# Fitting a nanobody to a charged loop and its neighboring helix

The target, a YbaB/EbfC family nucleoid-associated protein from Streptosporangiaceae, poses a problem of mixed chemistry. A loop with both positive and negative charges lies beside a helix that runs from small side chains to long polar ones, and one nanobody has to suit both. Nothing here has been made or measured: all structures and binding effects are predictions.

Target: MATAHAESKDGWVSVEYNTAVGVQDLRLDPRAMRMDSAGLAATILALIRQAREQAEAEDRRRAEELLGTDNGLFADRQFIGDQLRHATGTLQQNLEQASATIDRIRALLRP

Starting nanobody: QVQLVESGGGLVQAGGSLRLSCAASGATSSLSAMTWFRQAPGKEREFVAAVILSVGYTTYLPSVKGRFTISRDNAKNTVYLQMSSLKPEDTAVYYCGGNTKVVLNYDYPPDYWGQGTQVTVSS

Here is the predicted structure of the unmutated complex.
Amino acid sequence: MATAHAESKDGWVSVEYNTAVGVQDLRLDPRAMRMDSAGLAATILALIRQAREQAEAEDRRRAEELLGTDNGLFADRQFIGDQLRHATGTLQQNLEQASATIDRIRALLRP
Amino acid sequence: QVQLVESGGGLVQAGGSLRLSCAASGATSSLSAMTWFRQAPGKEREFVAAVILSVGYTTYLPSVKGRFTISRDNAKNTVYLQMSSLKPEDTAVYYCGGNTKVVLNYDYPPDYWGQGTQVTVSS
Repeated sequence: MATAHAESKDGWVSVEYNTAVGVQDLRLDPRAMRMDSAGLAATILALIRQAREQAEAEDRRRAEELLGTDNGLFADRQFIGDQLRHATGTLQQNLEQASATIDRIRALLRP
Repeated sequence: QVQLVESGGGLVQAGGSLRLSCAASGATSSLSAMTWFRQAPGKEREFVAAVILSVGYTTYLPSVKGRFTISRDNAKNTVYLQMSSLKPEDTAVYYCGGNTKVVLNYDYPPDYWGQGTQVTVSS
């Protein structure tokens, strides 16, 4: 399954997303921890969405190539259905993980 | 590439309101954030407001918070700056900016700039 990376322009926040696993890495530069927590949380959410969109677009591209492969397309409807169900479950898991991560970050930033 | 075109500037009396528009065209799907900057004569360009397009988070220069609102038309690639309770110190050329990556430090210049639109607030 596809993996994608997204980062903020300043390089202070980066996210790695895999369509099978979900968010698999989140890195924060110490300078990001000094910024407003709501802005940091919004940045993390935006990067997660960006990385997920990129990884899912790559999976769609690969699926299209498989479906367009001459005689070599052997993926049945079950394979496509499993990918769709997995992506849906992964989205829910990623949202839950992002929320938990934000809560953890907010706890660290409180006095 | 992305092109940004500002509009809506003009002359207004103190206490008045204006709405600025920034229309984006070209590879607009690559944009993650849009910003407004302003520059008064003889002063450095300063950040005014930003929106993170995917999540709708907005942030403002403290001196304009509560008076200015940045917003986006979801059906168009256009962001707005609604300016209310305008003061003579708000007089400046207002520039729209676009970033392909989200930014935490708004001192970073945007990847794309518009041409600017003049706002003049008279006493």

Residues are numbered sequentially along each chain, not by an antibody scheme. Every swap is in the nanobody, and each mutant is built on and compared with the current lead, the best design so far.

1. What does S54->R/L104->E/N105->H do? In CDR2, S54 hydrogen-bonds through its backbone to target R49. In CDR3, L104 and N105 both touch target D10 and W12, and L104 also reaches V13, M35, L40 and T43. The mutant comes out far behind in the prediction, with no reliable pose. Putting a charge among greasy neighbors may be costly, but the swaps cannot be judged separately.

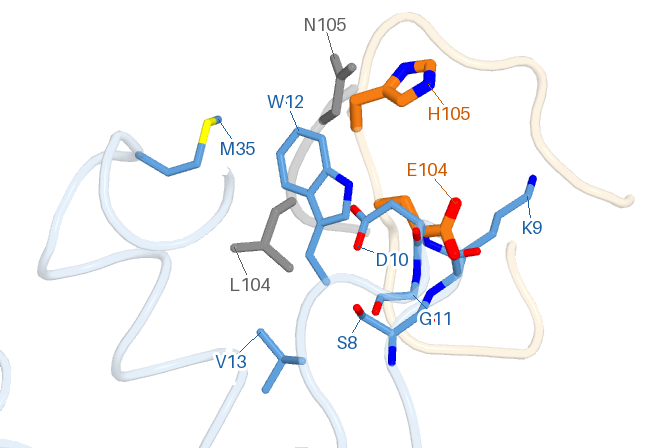
L104->E and N105->H laid onto the starting pose near target D10, W12 and M35, with old side chains gray, new ones orange and target residues blue. In every panel, a dashed line is a polar contact in that particular model; some don't hold up in repeat predictions, and the text doesn't count them.

2. How does CDR2 take I52->L/V55->T/Y57->R? All three meet the target helix: I52 at A42, V55 at L45, A46 and R49, and Y57 at A38, G39 and A42, with a hydrogen bond to nearby D36. The swaps are predicted to impair binding severely, and the model cannot place the nanobody with confidence. More polar side chains may suit this largely nonpolar stretch poorly.

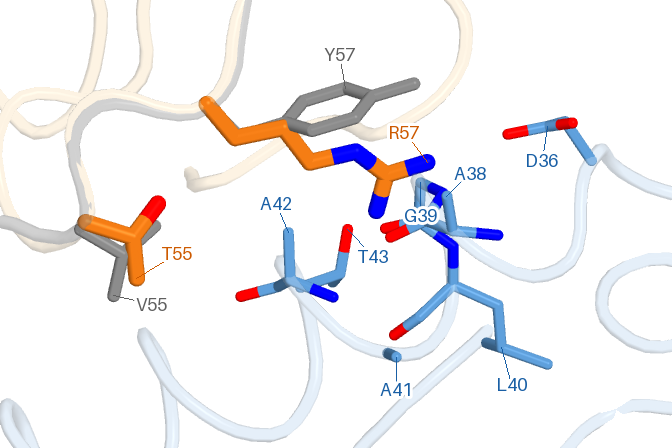
Y57->R and V55->T laid onto the starting pose, with target D36, A38, G39 and A42.

3. What about S32->G/K101->E/P109->A? S32, in CDR1, grazes target Q50. In CDR3, K101 forms a salt bridge with target E7, and the P109 backbone bonds to target K9. This mutant is inferior by the score and has no dependable pose. One plausible cause is that E101 would face another acid in E7.

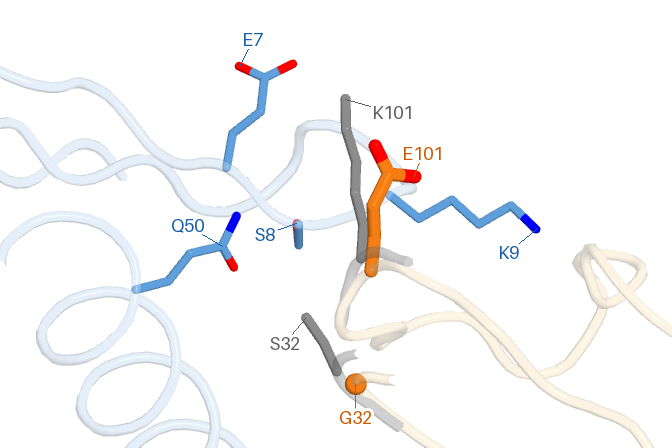
K101->E and S32->G, with target E7, S8, K9 and Q50.

4. Where does S32->Q/N99->D lead? S32 hardly reaches target Q50, while CDR3's N99 hydrogen-bonds to target K9. The pair is predicted to improve binding and becomes the current lead. The longer Q32 rests against Q50, and D99 forms a salt bridge with K9; either could explain the gain. Nanobody V102 also picks up target A46 and L47, while L104 lets go of D10 and V13.

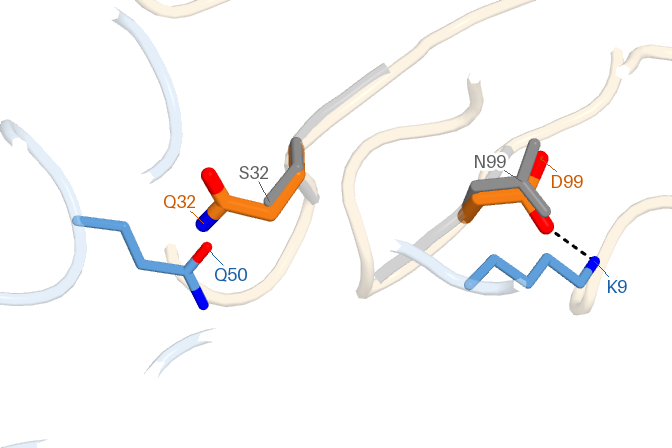
N99->D and S32->Q, with target K9 and Q50.

5. What happens with V102->W/P109->Q? Both CDR3 residues hydrogen-bond to target K9 through their backbones, and V102 also nestles against T43, A46 and L47 on the helix. By the model, the mutant is much less likely to bind, and no convincing pose emerges. Tryptophan may be too large for the space, or losing proline may loosen CDR3.

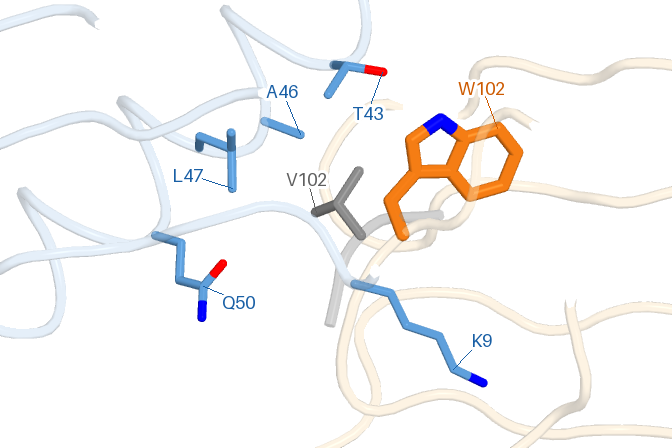
V102->W laid onto the lead's pose, with target K9, T43, A46 and L47.

6. How does Y57->R/D111->S fare? Y57 lies across the start of the target helix, bonding to D36 and the G39 backbone, and CDR3's D111 pairs with target K9. The swaps are expected to hurt badly, leaving the pose uncertain. They remove both a flat ring and a salt bridge, and either loss could matter.

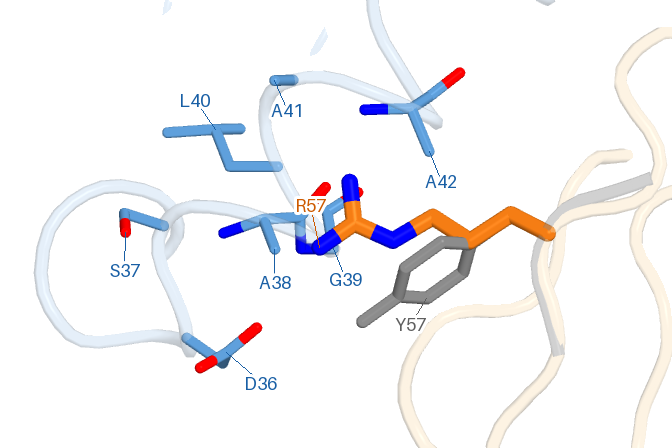
Y57->R laid onto the lead's pose, with target D36, A38, G39 and A42.

7. What does S54->R do alone? The serine's only contact is its backbone hydrogen bond to target R49. This mutant comes out ahead in the prediction and takes over as the current lead. R54 keeps that bond, stretches along target A46, R49 and Q50, and forms a salt bridge with E53. Its length and charge probably let it use helix surface that serine cannot reach.

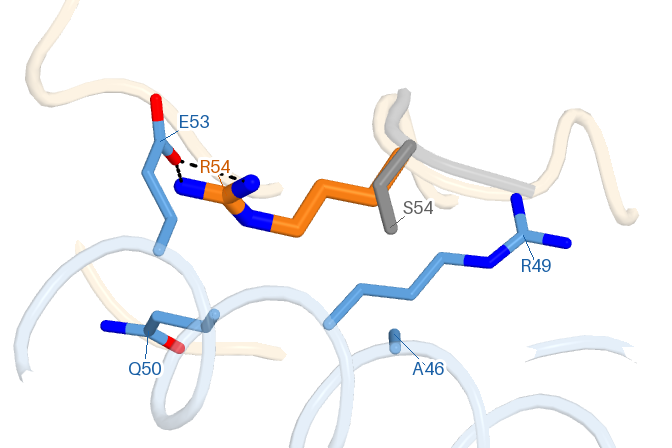
S54->R, with target A46, R49, Q50 and E53.

8. What follows from Y57->A/V102->Q? Both original residues lean on the target helix, Y57 around G39 and V102 at T43, A46 and L47. The result is far inferior by the score, without a trustworthy pose. Alanine would leave much of the first patch uncovered, while glutamine would bring a longer, polar group to the second.

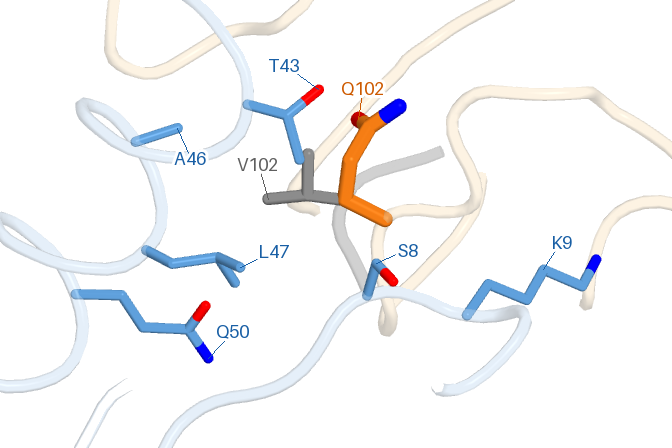
V102->Q laid onto the lead's pose, with target T43, A46, L47 and Q50.

9. And V102->L by itself? The valine bridges the target's two surfaces, its backbone on K9 and its side chain on the helix. Adding one carbon is predicted to impair binding sharply. L102 keeps K9, T43 and L47 but loses A46, and nanobody Y57 loses its bond to target D36. The modest contact changes hardly explain so large a drop, though the spot may need valine's compact shape.

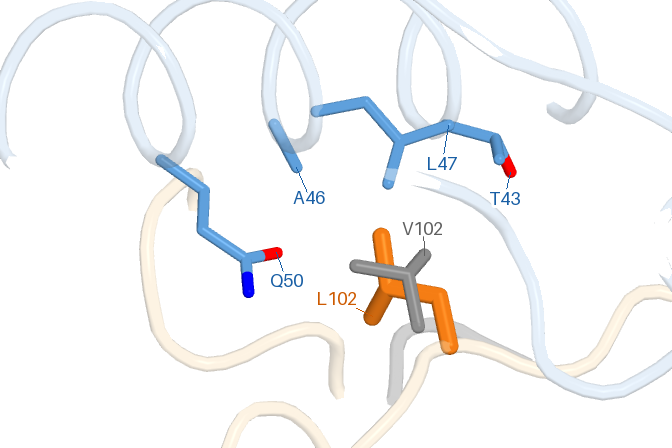
V102->L, with target T43, A46, L47 and Q50.

10. What is the effect of Y57->N/L104->W? Y57 covers target A38, G39 and A42, and L104 now sits against target A32, M35 and L40. The mutant falls far behind in the prediction. W104 touches D10, W12 and M35 and hydrogen-bonds to D10, but N57 holds only A42, which nanobody I52 no longer touches. A weaker grip on the helix may be responsible, though the tryptophan could contribute.

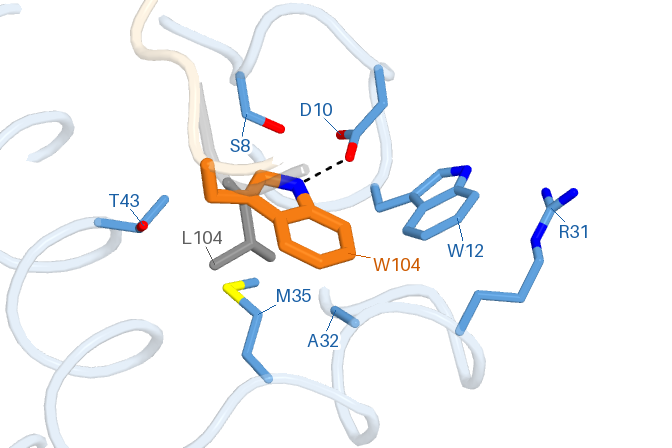
L104->W, with target D10, W12, A32 and M35.

11. What does D111->R change? The aspartate forms a salt bridge with target K9. Reversing its charge is expected to hurt greatly, and the model finds no pose it trusts. Arginine would replace attraction with repulsion. Together with the earlier serine mutant, this suggests that an acid belongs here.

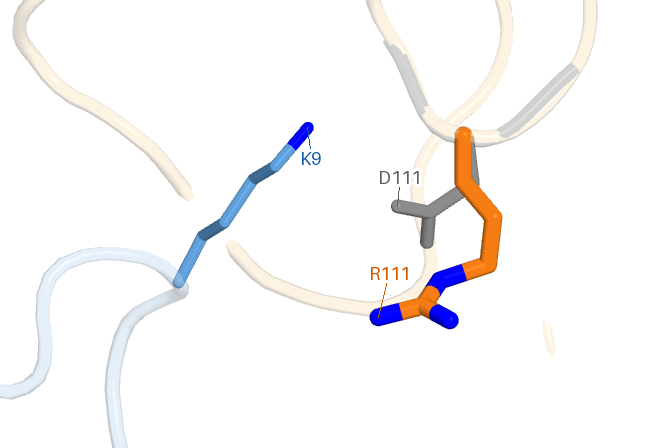
D111->R laid onto the lead's pose, with target K9.

12. How does K101->T compare? The lysine runs along target E7, S8 and K9, pairing its charge with E7. The model rates this mutant much less likely to bind. T101 bonds to the E7 backbone and still touches K9, but the salt bridge and the S8 contact are gone. Lost reach, lost charge or threonine's branched shape could each play a part.

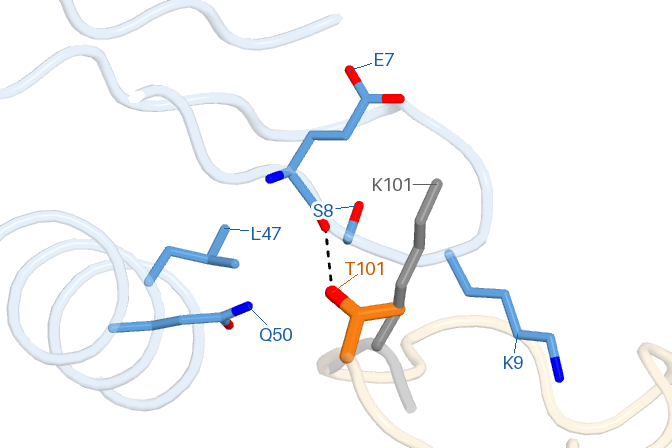
K101->T, with target E7, S8 and K9.

13. What comes of L104->E/N105->H/Y108->R? In CDR3, L104 touches target A32, M35 and L40, N105 touches W12, and Y108 just brushes K9 and D10. The mutant is superior by the score and becomes the current lead. E104 hydrogen-bonds to target S8 and the backbone from K9 through W12, H105 bonds to D10, and R108 forms a salt bridge with D10. The loop's backbone amides probably cradle the carboxylate, while R108 may offset its closeness to the acidic D10. The first mutant shared the swaps at 104 and 105 but lacked Q32, D99 and R108, so context appears to matter.

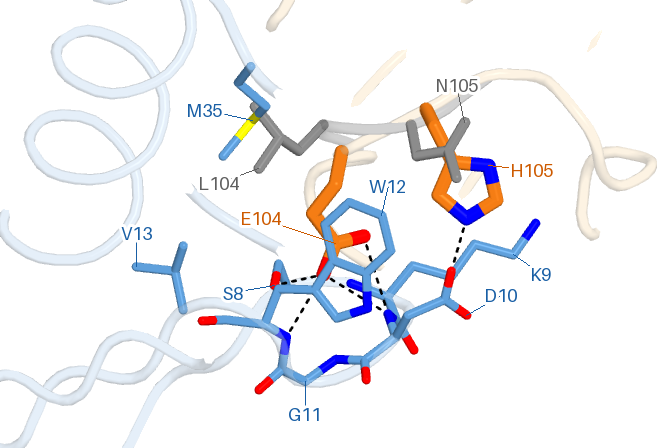
L104->E and N105->H, with the target stretch from S8 to V13 and M35.

14. Does V103->L make a difference? This CDR3 valine makes only glancing contact with target K9. The prediction is essentially unchanged, so the current lead stays. L103 leans on K9, but nanobody D99 and E104 each lose a contact with that residue, so the gain and losses may cancel.

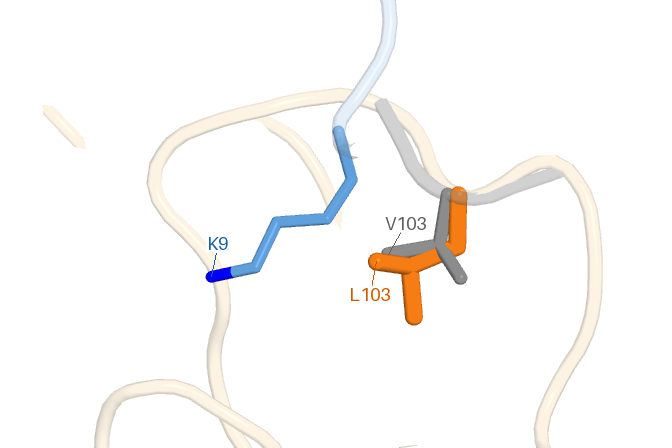
V103->L, with target K9.

15. How does Y57->H/K101->Q turn out? Y57 covers target A38, G39 and A42 and bonds to the G39 backbone, while K101 pairs with target E7. The mutant comes out about level in the prediction and is not carried forward. H57 covers the same patch, suggesting that another flat ring can serve. Q101 bonds to the E7 backbone and, unlike threonine, keeps S8, so reach may matter more than charge, at least in this setting.

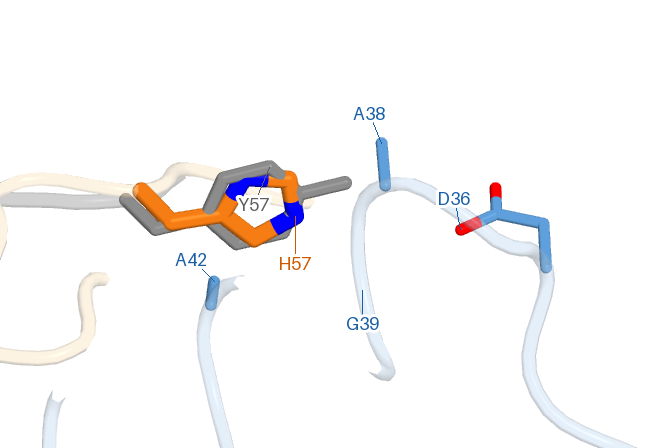
Y57->H, with target D36, A38, G39 and A42.

16. What about R54->S/E104->L, which restores two starting residues? R54 pairs with target E53, and E104 is hydrogen-bonded into the target loop. The mutant is expected to hurt binding, and the current lead stands. S54 has only a backbone bond to R49, and L104 touches just target A32 and M35. The lost polar contacts probably account for this, though their shares cannot be separated.

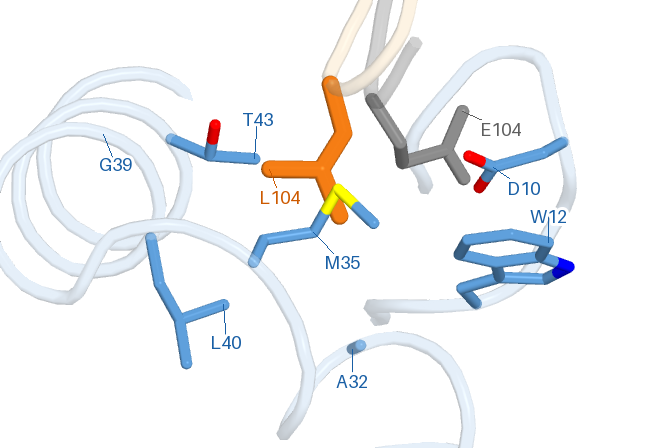
E104->L, with target D10, W12, A32 and M35.

The best design overall is the thirteenth mutant, which carries S32->Q/S54->R/N99->D/L104->E/N105->H/Y108->R. It comes out far ahead of the start in the prediction, with a confidently modelled interface.

Final nanobody: QVQLVESGGGLVQAGGSLRLSCAASGATSSLQAMTWFRQAPGKEREFVAAVILRVGYTTYLPSVKGRFTISRDNAKNTVYLQMSSLKPEDTAVYYCGGDTKVVEHYDRPPDYWGQGTQVTVSS

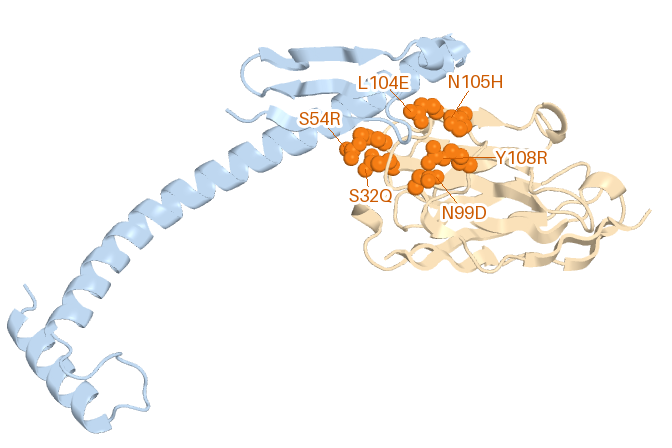
The final complex, with the target pale blue, the nanobody pale orange and side chains that differ from the start as orange spheres.

So what does this target want? At its loop, the predictions favor complementary charges and hydrogen bonds: nanobody D99 and D111 for target K9, and E104, H105 and R108 as a group around S8 to W12. Nanobody position 101 seems to need a long polar side chain, lysine or possibly glutamine, while 103 takes valine or leucine.

Along the helix, they favor compact V102, nonpolar I52 and V55, a flat ring at 57, and R54 reaching target E53, with Q32 possibly helping at target Q50. The clearest things to avoid, each predicted to be costly on its own, are leucine at 102, threonine at 101 and arginine at 111. Other replacements for V102, and non-aromatic residues at 57, also fare badly in the predictions, though only ever alongside other swaps.